The target was an SCP2 sterol-binding domain-containing protein from a Chloroflexota bacterium, with the sequence: MAAPARPFWTTPTGTPGTMPEVVLASGDEASGLANMLGTLLAQNVERHPEKYRDFRKVNASVVFDITDLGSAVTLSFAGDTCTVHEGAVGRPRVRLRTDSATLMGMSQVRIGALGLPNYIDPAGRAVLQAMARGKLRIQGIRHLVTLNRVTRLFSVV

The starting binder, a 90-residue minibinder, was: SEEEEEEREKMREVLLKVLEILKDAVEDLEESEDDEDEDEEELKQLKALFGILVKLAKEFGPTKKLKRMIKKVQKKLEEAERKLRRRRRR

Predicted starting complex, target first:
Amino acid sequence: MAAPARPFWTTPTGTPGTMPEVVLASGDEASGLANMLGTLLAQNVERHPEKYRDFRKVNASVVFDITDLGSAVTLSFAGDTCTVHEGAVGRPRVRLRTDSATLMGMSQVRIGALGLPNYIDPAGRAVLQAMARGKLRIQGIRHLVTLNRVTRLFSVV
Amino acid sequence: SEEEEEEREKMREVLLKVLEILKDAVEDLEESEDDEDEDEEELKQLKALFGILVKLAKEFGPTKKLKRMIKKVQKKLEEAERKLRRRRRR
């Protein structure tokens, strides 16, 4: 008999900091956006241990304000835990305002040799186009270290 | 073809806008109250992004307008680097 599957957003018991944890502040009542982002982040970290360093080093709040869904969430990174809050709360280091299609497109951006998003490939070019057209607006863009860590955390390629 | 040149011009316009955003980010970094190590790493990332944008500009054949913006951002990056070096020496 195989052991019961572990929740993909929690760390194993007994070893603090070995696997980052994603927590939905609203639990079973979390919005679809909170569930989607929390699940994607947890799955990416579980599948890719190389993302652990980025997860632990964000140490900031990031707001995702998704215009076509009329919904926002705040990801609060503190050490080995990311808590997903409903709405745009607190004073985020970075706030992304975009539509759901652009958000999903950002997850398709490959990561280049220096740990930067690959803006030369079609997926990366699409992100640049979204920025230029105002479909992706970023408050706090000077915090490129934070932005690039979050991009790497959410990349699925 | 005319369609290919239209696409290239659209990308040049995108690069101009993104370079303007990058310039603003460099200016914001100069006004930052973050610690010196964090600012240095953010400058490194801004310089790396700038390098990628320049590579794209060369691929699509930069106009005079795009070349001028590239020079402007380059100067801002150099100014920001000098300011960070002065702060570290104190």

The site on the target combined helical residues (Arg125, Leu128, Gln129, Met131, Ala132, Leu144, Val145, Asn148), strand residues (Leu116, Pro117) and loop residues (Tyr119, Ile120, Ile141, Arg142, His143). The binder lay against it with its first two helices. All structures and changes in binding were computed, not measured. Each variant was made from the working design, the best so far, and compared with it.

## Variant 1: Val26→Ala

Of the starting design and the Val26→Ala variant, the predicted better binder was the starting design, by a wide margin. Val26, in binder helix 1, had no steady contact with the target, yet the variant could not be placed reliably. Contacts did not explain this, though valine may have supported the binder's own fold.

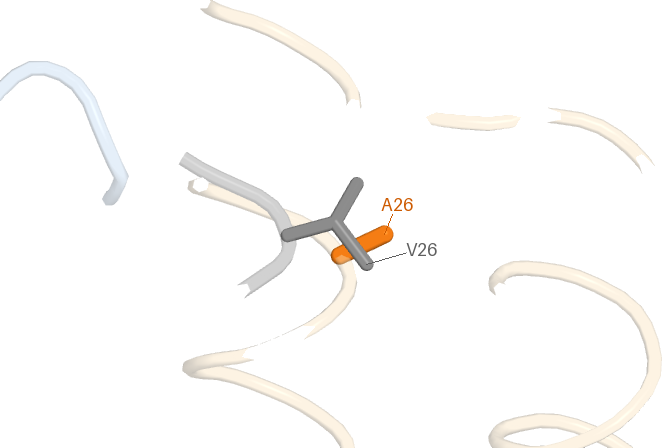
Val26→Ala, with the old side chain gray and the new one orange; target residues, blue in the close-ups, are too distant to appear here. Here and below, any dashes link polar atoms that lie close in one sampled model; the text follows the consensus of the predictions, so the two can differ.

## Variant 2: Leu56→Arg

Under Leu56→Arg, the predicted interaction was strongly disfavoured. Leu56, in helix 2, had rested against target Ile120, and with arginine no dependable complex emerged. The substitution probably spoiled a nonpolar contact while bringing positive charge near target Arg125.

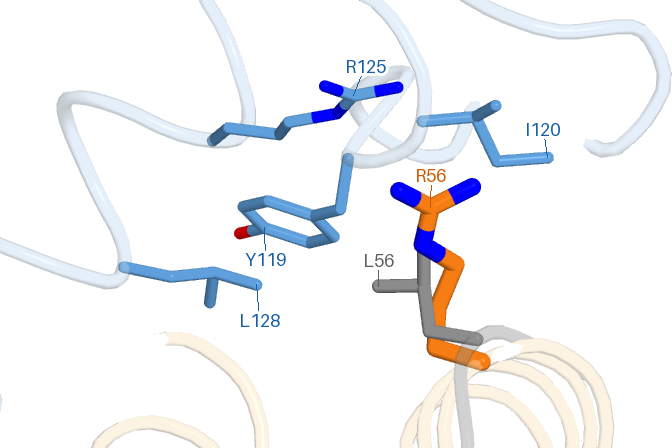
Leu56→Arg with target Tyr119, Ile120, Arg125 and Leu128.

## Variant 3: Val18→Ser

With Val18→Ser introduced, predicted affinity fell sharply. Val18, in helix 1, had pressed against target Leu128; the serine variant's position on the target was uncertain. A small, polar side chain would be expected to cover that leucine poorly.

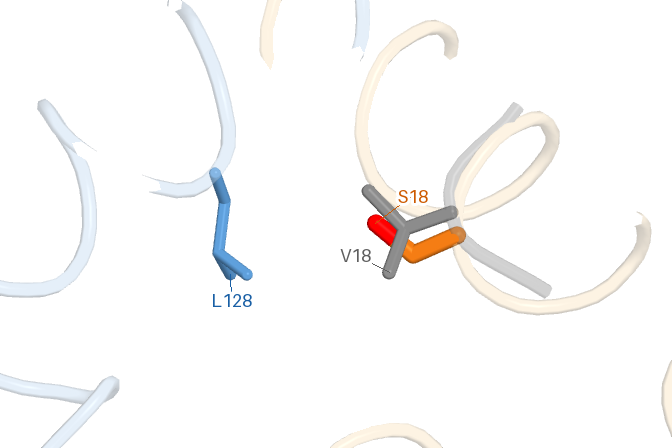
Val18→Ser, overlaid on the earlier design's pose, with target Leu128.

## Variant 4: Gln45→Leu

Gln45→Leu tended to worsen binding in the model. Gln45, in helix 2, had lain against target Leu144 and Val145 and hydrogen-bonded to Asn148. Leucine touched the same residues but could not form that bond.

The binder also shifted. Its Val18 reached target Met131, Leu29 reached Leu144, and Glu30 formed a salt bridge with Arg142. Meanwhile binder Ile21 left target Ile141, Ala25 left Arg142, and Glu42 left Val145. The glutamine's hydrogen bond may have helped hold the helices in register.

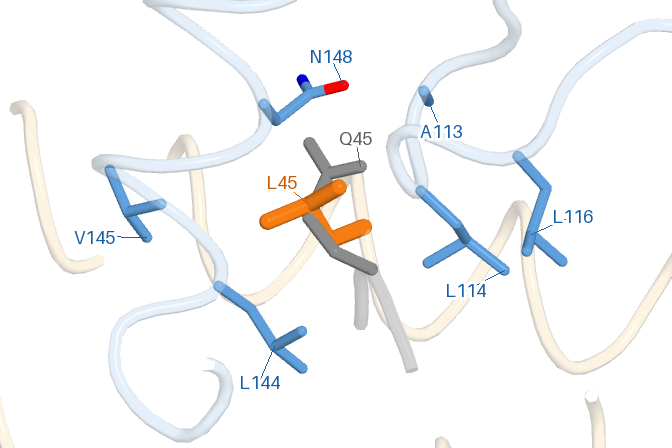
Gln45→Leu with target Ala113, Leu114, Leu116, Leu144, Val145 and Asn148.

## Variant 5: Asp28→Tyr

Between the working design and the Asp28→Tyr variant, the working design was predicted to bind far better. Asp28, late in helix 1, had sat against target Arg142, whereas the variant found no convincing placement. Losing a negative charge beside the arginine was a plausible cause, and the ring's bulk may have added to it.

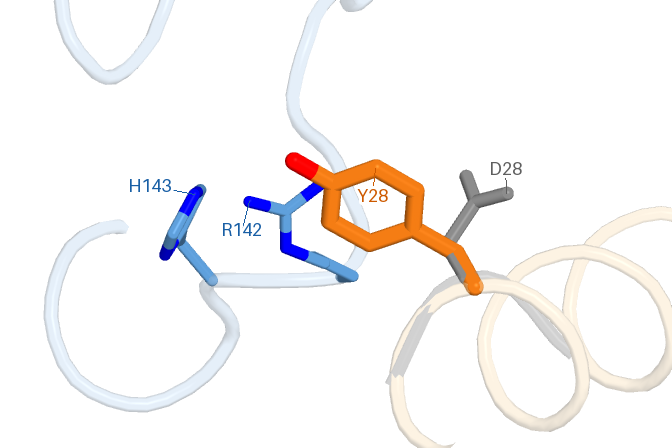
Asp28→Tyr, overlaid on the earlier design's pose, with target Arg142 and His143.

## Variant 6: Leu29→Glu

Under Leu29→Glu, the modelled interaction was heavily disfavoured. Leu29, in helix 1, had only grazed target Arg142. Glutamate might have paired with that arginine, but the complex became uncertain. So light a contact explained little; the added charge may have sat badly in an already acidic stretch of the binder.

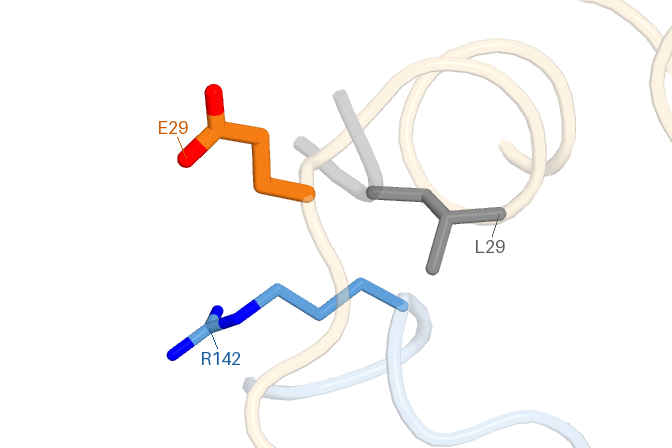
Leu29→Glu with target Arg142.

## Variant 7: Asp34→Lys

Once Asp34→Lys was introduced, computed affinity dropped steeply. Asp34, in the loop between binder helices 1 and 2, had just brushed target His143, and the lysine variant lacked a well-defined binding mode. Reversing the charge near target Arg142 may have turned attraction into repulsion.

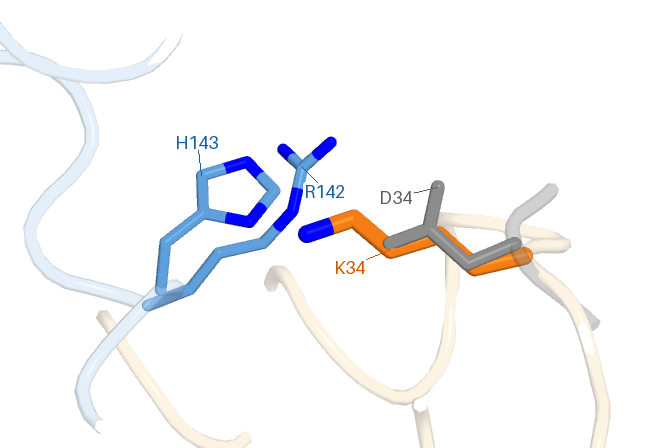
Asp34→Lys, overlaid on the earlier design's pose, with target Arg142 and His143.

## Variant 8: Lys17→Leu

Lys17→Leu was predicted to worsen binding greatly. Lys17, in helix 1, had leaned on target Ala132, and the variant could not be positioned with confidence. Leucine would ordinarily suit an alanine neighbour, so the contact alone did not account for the result.

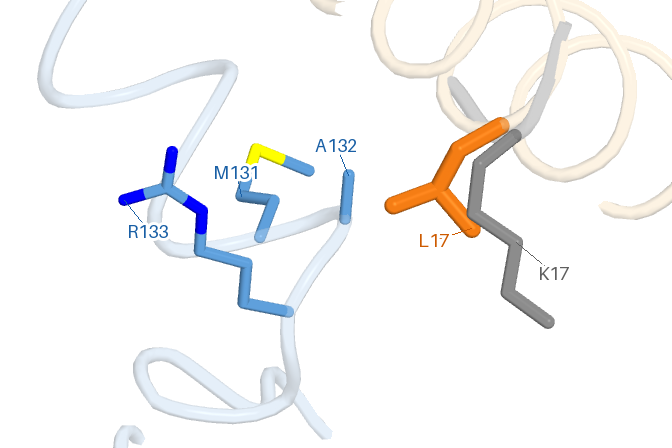
Lys17→Leu, overlaid on the earlier design's pose, with target Met131, Ala132 and Arg133.

## Variant 9: Glu41→Ile

Of the working design and the Glu41→Ile variant, the former was by far the better predicted binder. Glu41, in helix 2, had packed against target Val145, which isoleucine scarcely reached. The shorter, branched side chain may have fitted less well, although that small change hardly explained so large a loss.

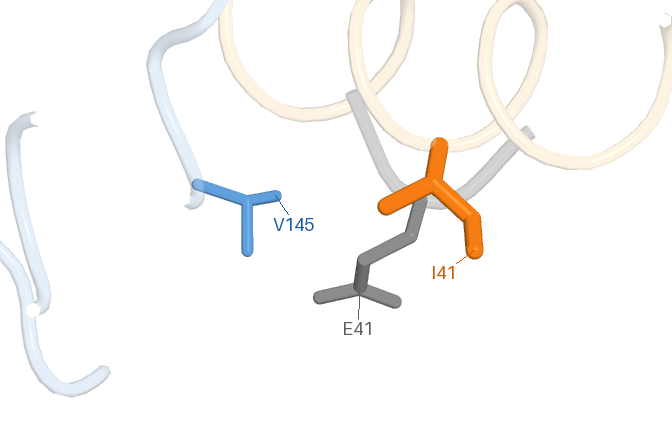
Glu41→Ile with target Val145.

## Variant 10: Glu38→Ile

With Glu38→Ile, the computed interaction was strongly disfavoured. Glu38, near the start of helix 2, had made no lasting contact with the target, yet the variant had no reliable placement. Contacts offered no explanation; glutamate may have stabilised the helix's first turn or contributed longer-range attraction.

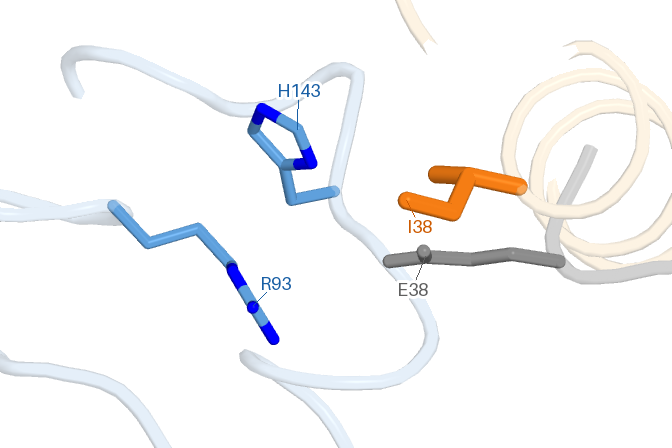
Glu38→Ile with target Arg93 and His143.

## Variant 11: Val14→Ala

With Val14→Ala in place, predicted affinity fell a long way. Val14, in helix 1, had nestled among target Leu128, Gln129 and Ala132, and with alanine the binding mode was unresolved. Removing the valine's methyl groups probably left a gap against this target helix.

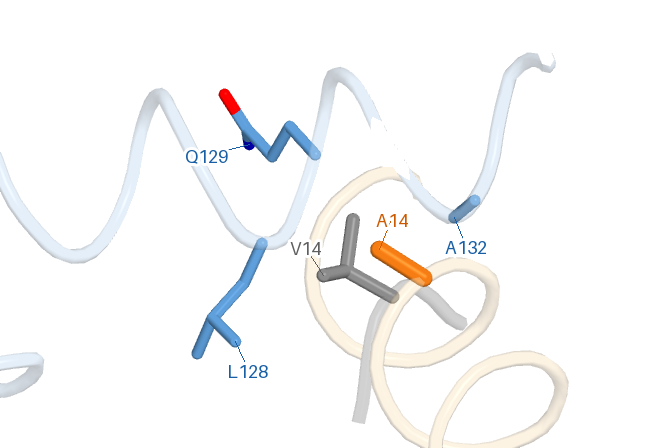
Val14→Ala with target Leu128, Gln129 and Ala132.

## Variant 12: Leu49→Phe

Leu49→Phe was predicted to improve binding greatly. Leu49, in helix 2, had contacted target Tyr119 and Leu144. Phenylalanine kept both and extended to Leu128, while binder Val18 gained contact with target Met131. The larger aromatic side chain appeared to fill this hydrophobic space more completely. The variant became the working design.

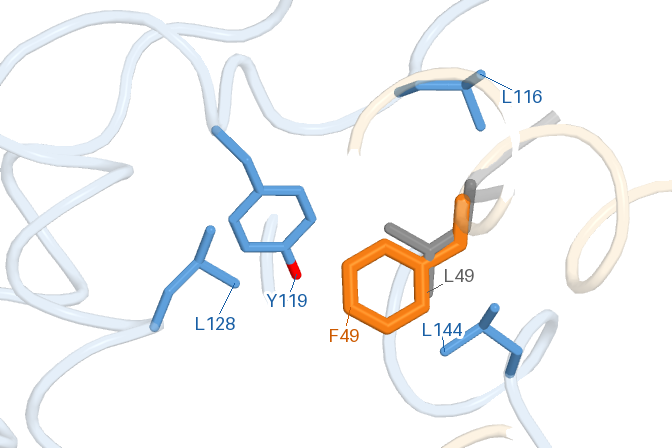
Leu49→Phe with target Leu116, Tyr119, Leu128 and Leu144.

## Variant 13: Glu42→His

Of the Phe49 working design and its Glu42→His variant, the working design was expected to bind much better. In that design Glu42, in helix 2, lay against target His143 and Val145 and hydrogen-bonded to the backbone of Leu144 and Val145. Histidine yielded no trustworthy complex. Its rigid ring may have been unable to meet the backbone with suitable geometry.

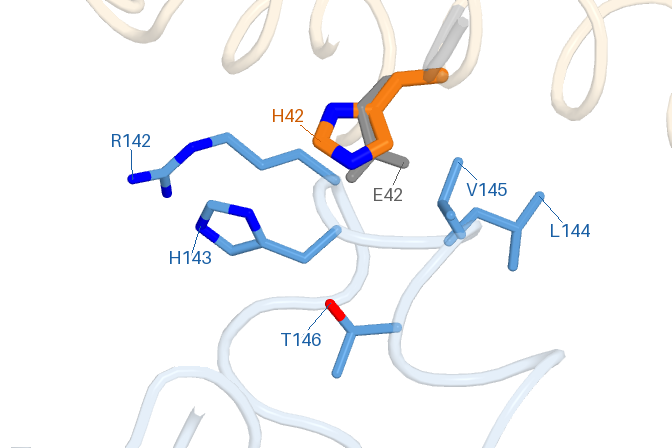
Glu42→His with target Arg142, His143, Leu144, Val145 and Thr146.

## Variant 14: Asp28→Asn

Under Asp28→Asn, the predicted interaction was greatly disfavoured. Asparagine stayed against target Arg142, as aspartate had, but binder Val18 lost its contact with target Met131. Because asparagine is about the same size as aspartate, this result and the tyrosine one together suggested that negative charge mattered at position 28.

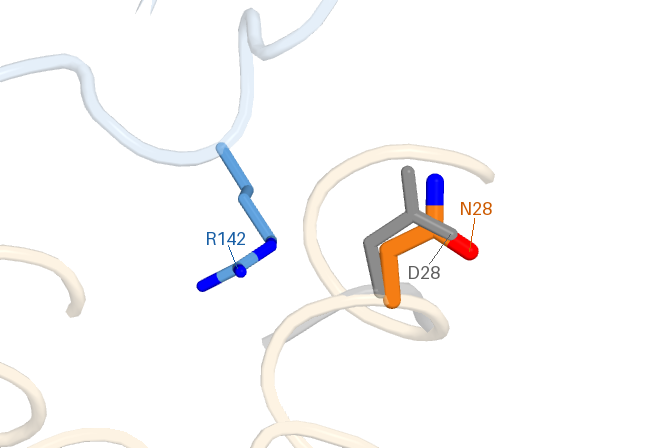
Asp28→Asn with target Arg142.

## Variant 15: Glu42→Arg

With Glu42→Arg introduced, modelled affinity fell sharply. Where glutamate had bonded to the backbone of target Leu144 and Val145, arginine left the binder without a clear placement. Its long, positive side chain cannot accept hydrogen bonds from backbone NH groups, and it may also have been repelled by target Arg142.

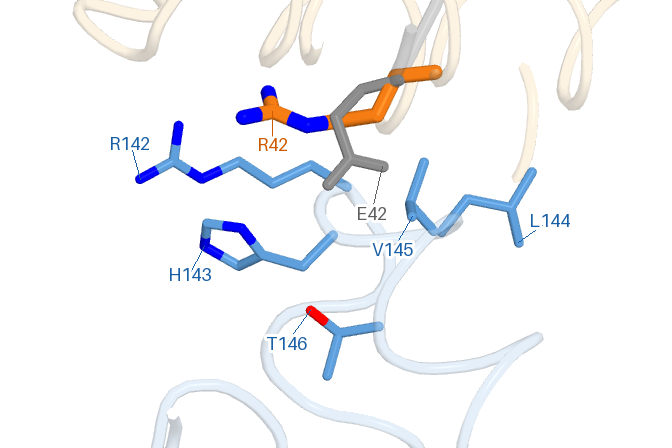
Glu42→Arg with target Arg142, His143, Leu144, Val145 and Thr146.

## Variant 16: Glu42→Asn

Glu42→Asn tended to improve binding in the model. Asparagine kept the glutamate's contacts with target His143 and Val145 and its hydrogen bonds to the Leu144 and Val145 backbone, and also reached Arg142. Binder Ser32 exchanged its hydrogen bond to Arg142 for a packing contact, and binder Glu41 came away from Val145.

Negative charge thus appeared dispensable here. A compact side chain offering an oxygen to the backbone seemed to matter more, consistent with the histidine and arginine results. The substitution was carried forward.

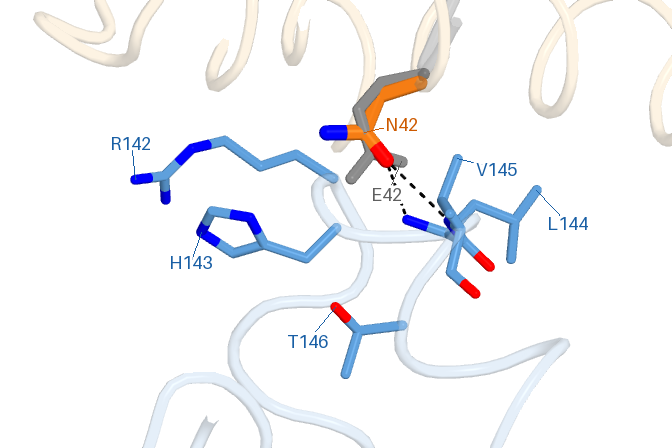
Glu42→Asn with target Arg142, His143, Leu144, Val145 and Thr146.

## The final design

The best design overall carried Leu49→Phe and Glu42→Asn: SEEEEEEREKMREVLLKVLEILKDAVEDLEESEDDEDEDEENLKQLKAFFGILVKLAKEFGPTKKLKRMIKKVQKKLEEAERKLRRRRRR

It was predicted to bind far better than the starting design, with a confidently modelled interface. In this complex binder Phe49 lay against target Tyr119 and Leu128, though no longer Leu144, and binder Asp34 formed a salt bridge with target Arg142.

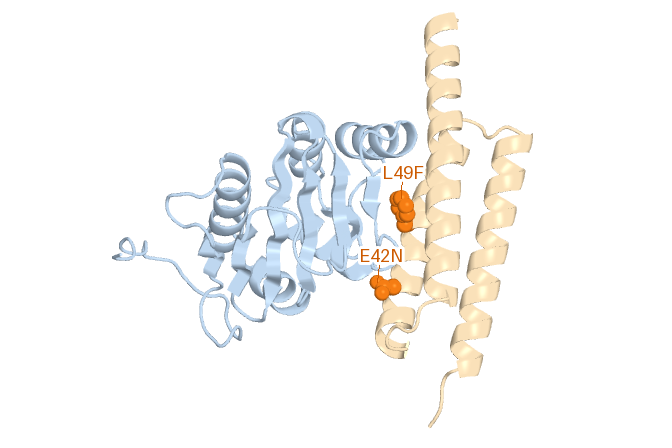
The final complex, with the target pale blue, the binder pale orange and the side chains that differ from the start as orange spheres.

## What the target wanted from a binder

The predictions favoured a well-filled hydrophobic centre: phenylalanine at binder position 49 against target Tyr119 and Leu128, valines at 14 and 18 against the Leu128 helix, and leucine at 56 against Ile120. Binder Ile21, Leu46, Ile52 and Leu53 extended this surface but were not varied.

Around that centre, the predictions favoured specific polar groups: asparagine at 42 for the backbone of target Leu144 and Val145, glutamine at 45 for Asn148, and aspartates at 28 and 34 near Arg142.

They argued against shrinking the central valines, placing positive charge at 34, 42 or 56, histidine at 42, and neutralising Asp28. Aliphatic replacements at 17, 38, 41 and 45 also lowered predicted binding. Even Val26 and Leu29, with little or no initial target contact, were better kept than changed to the residues tried.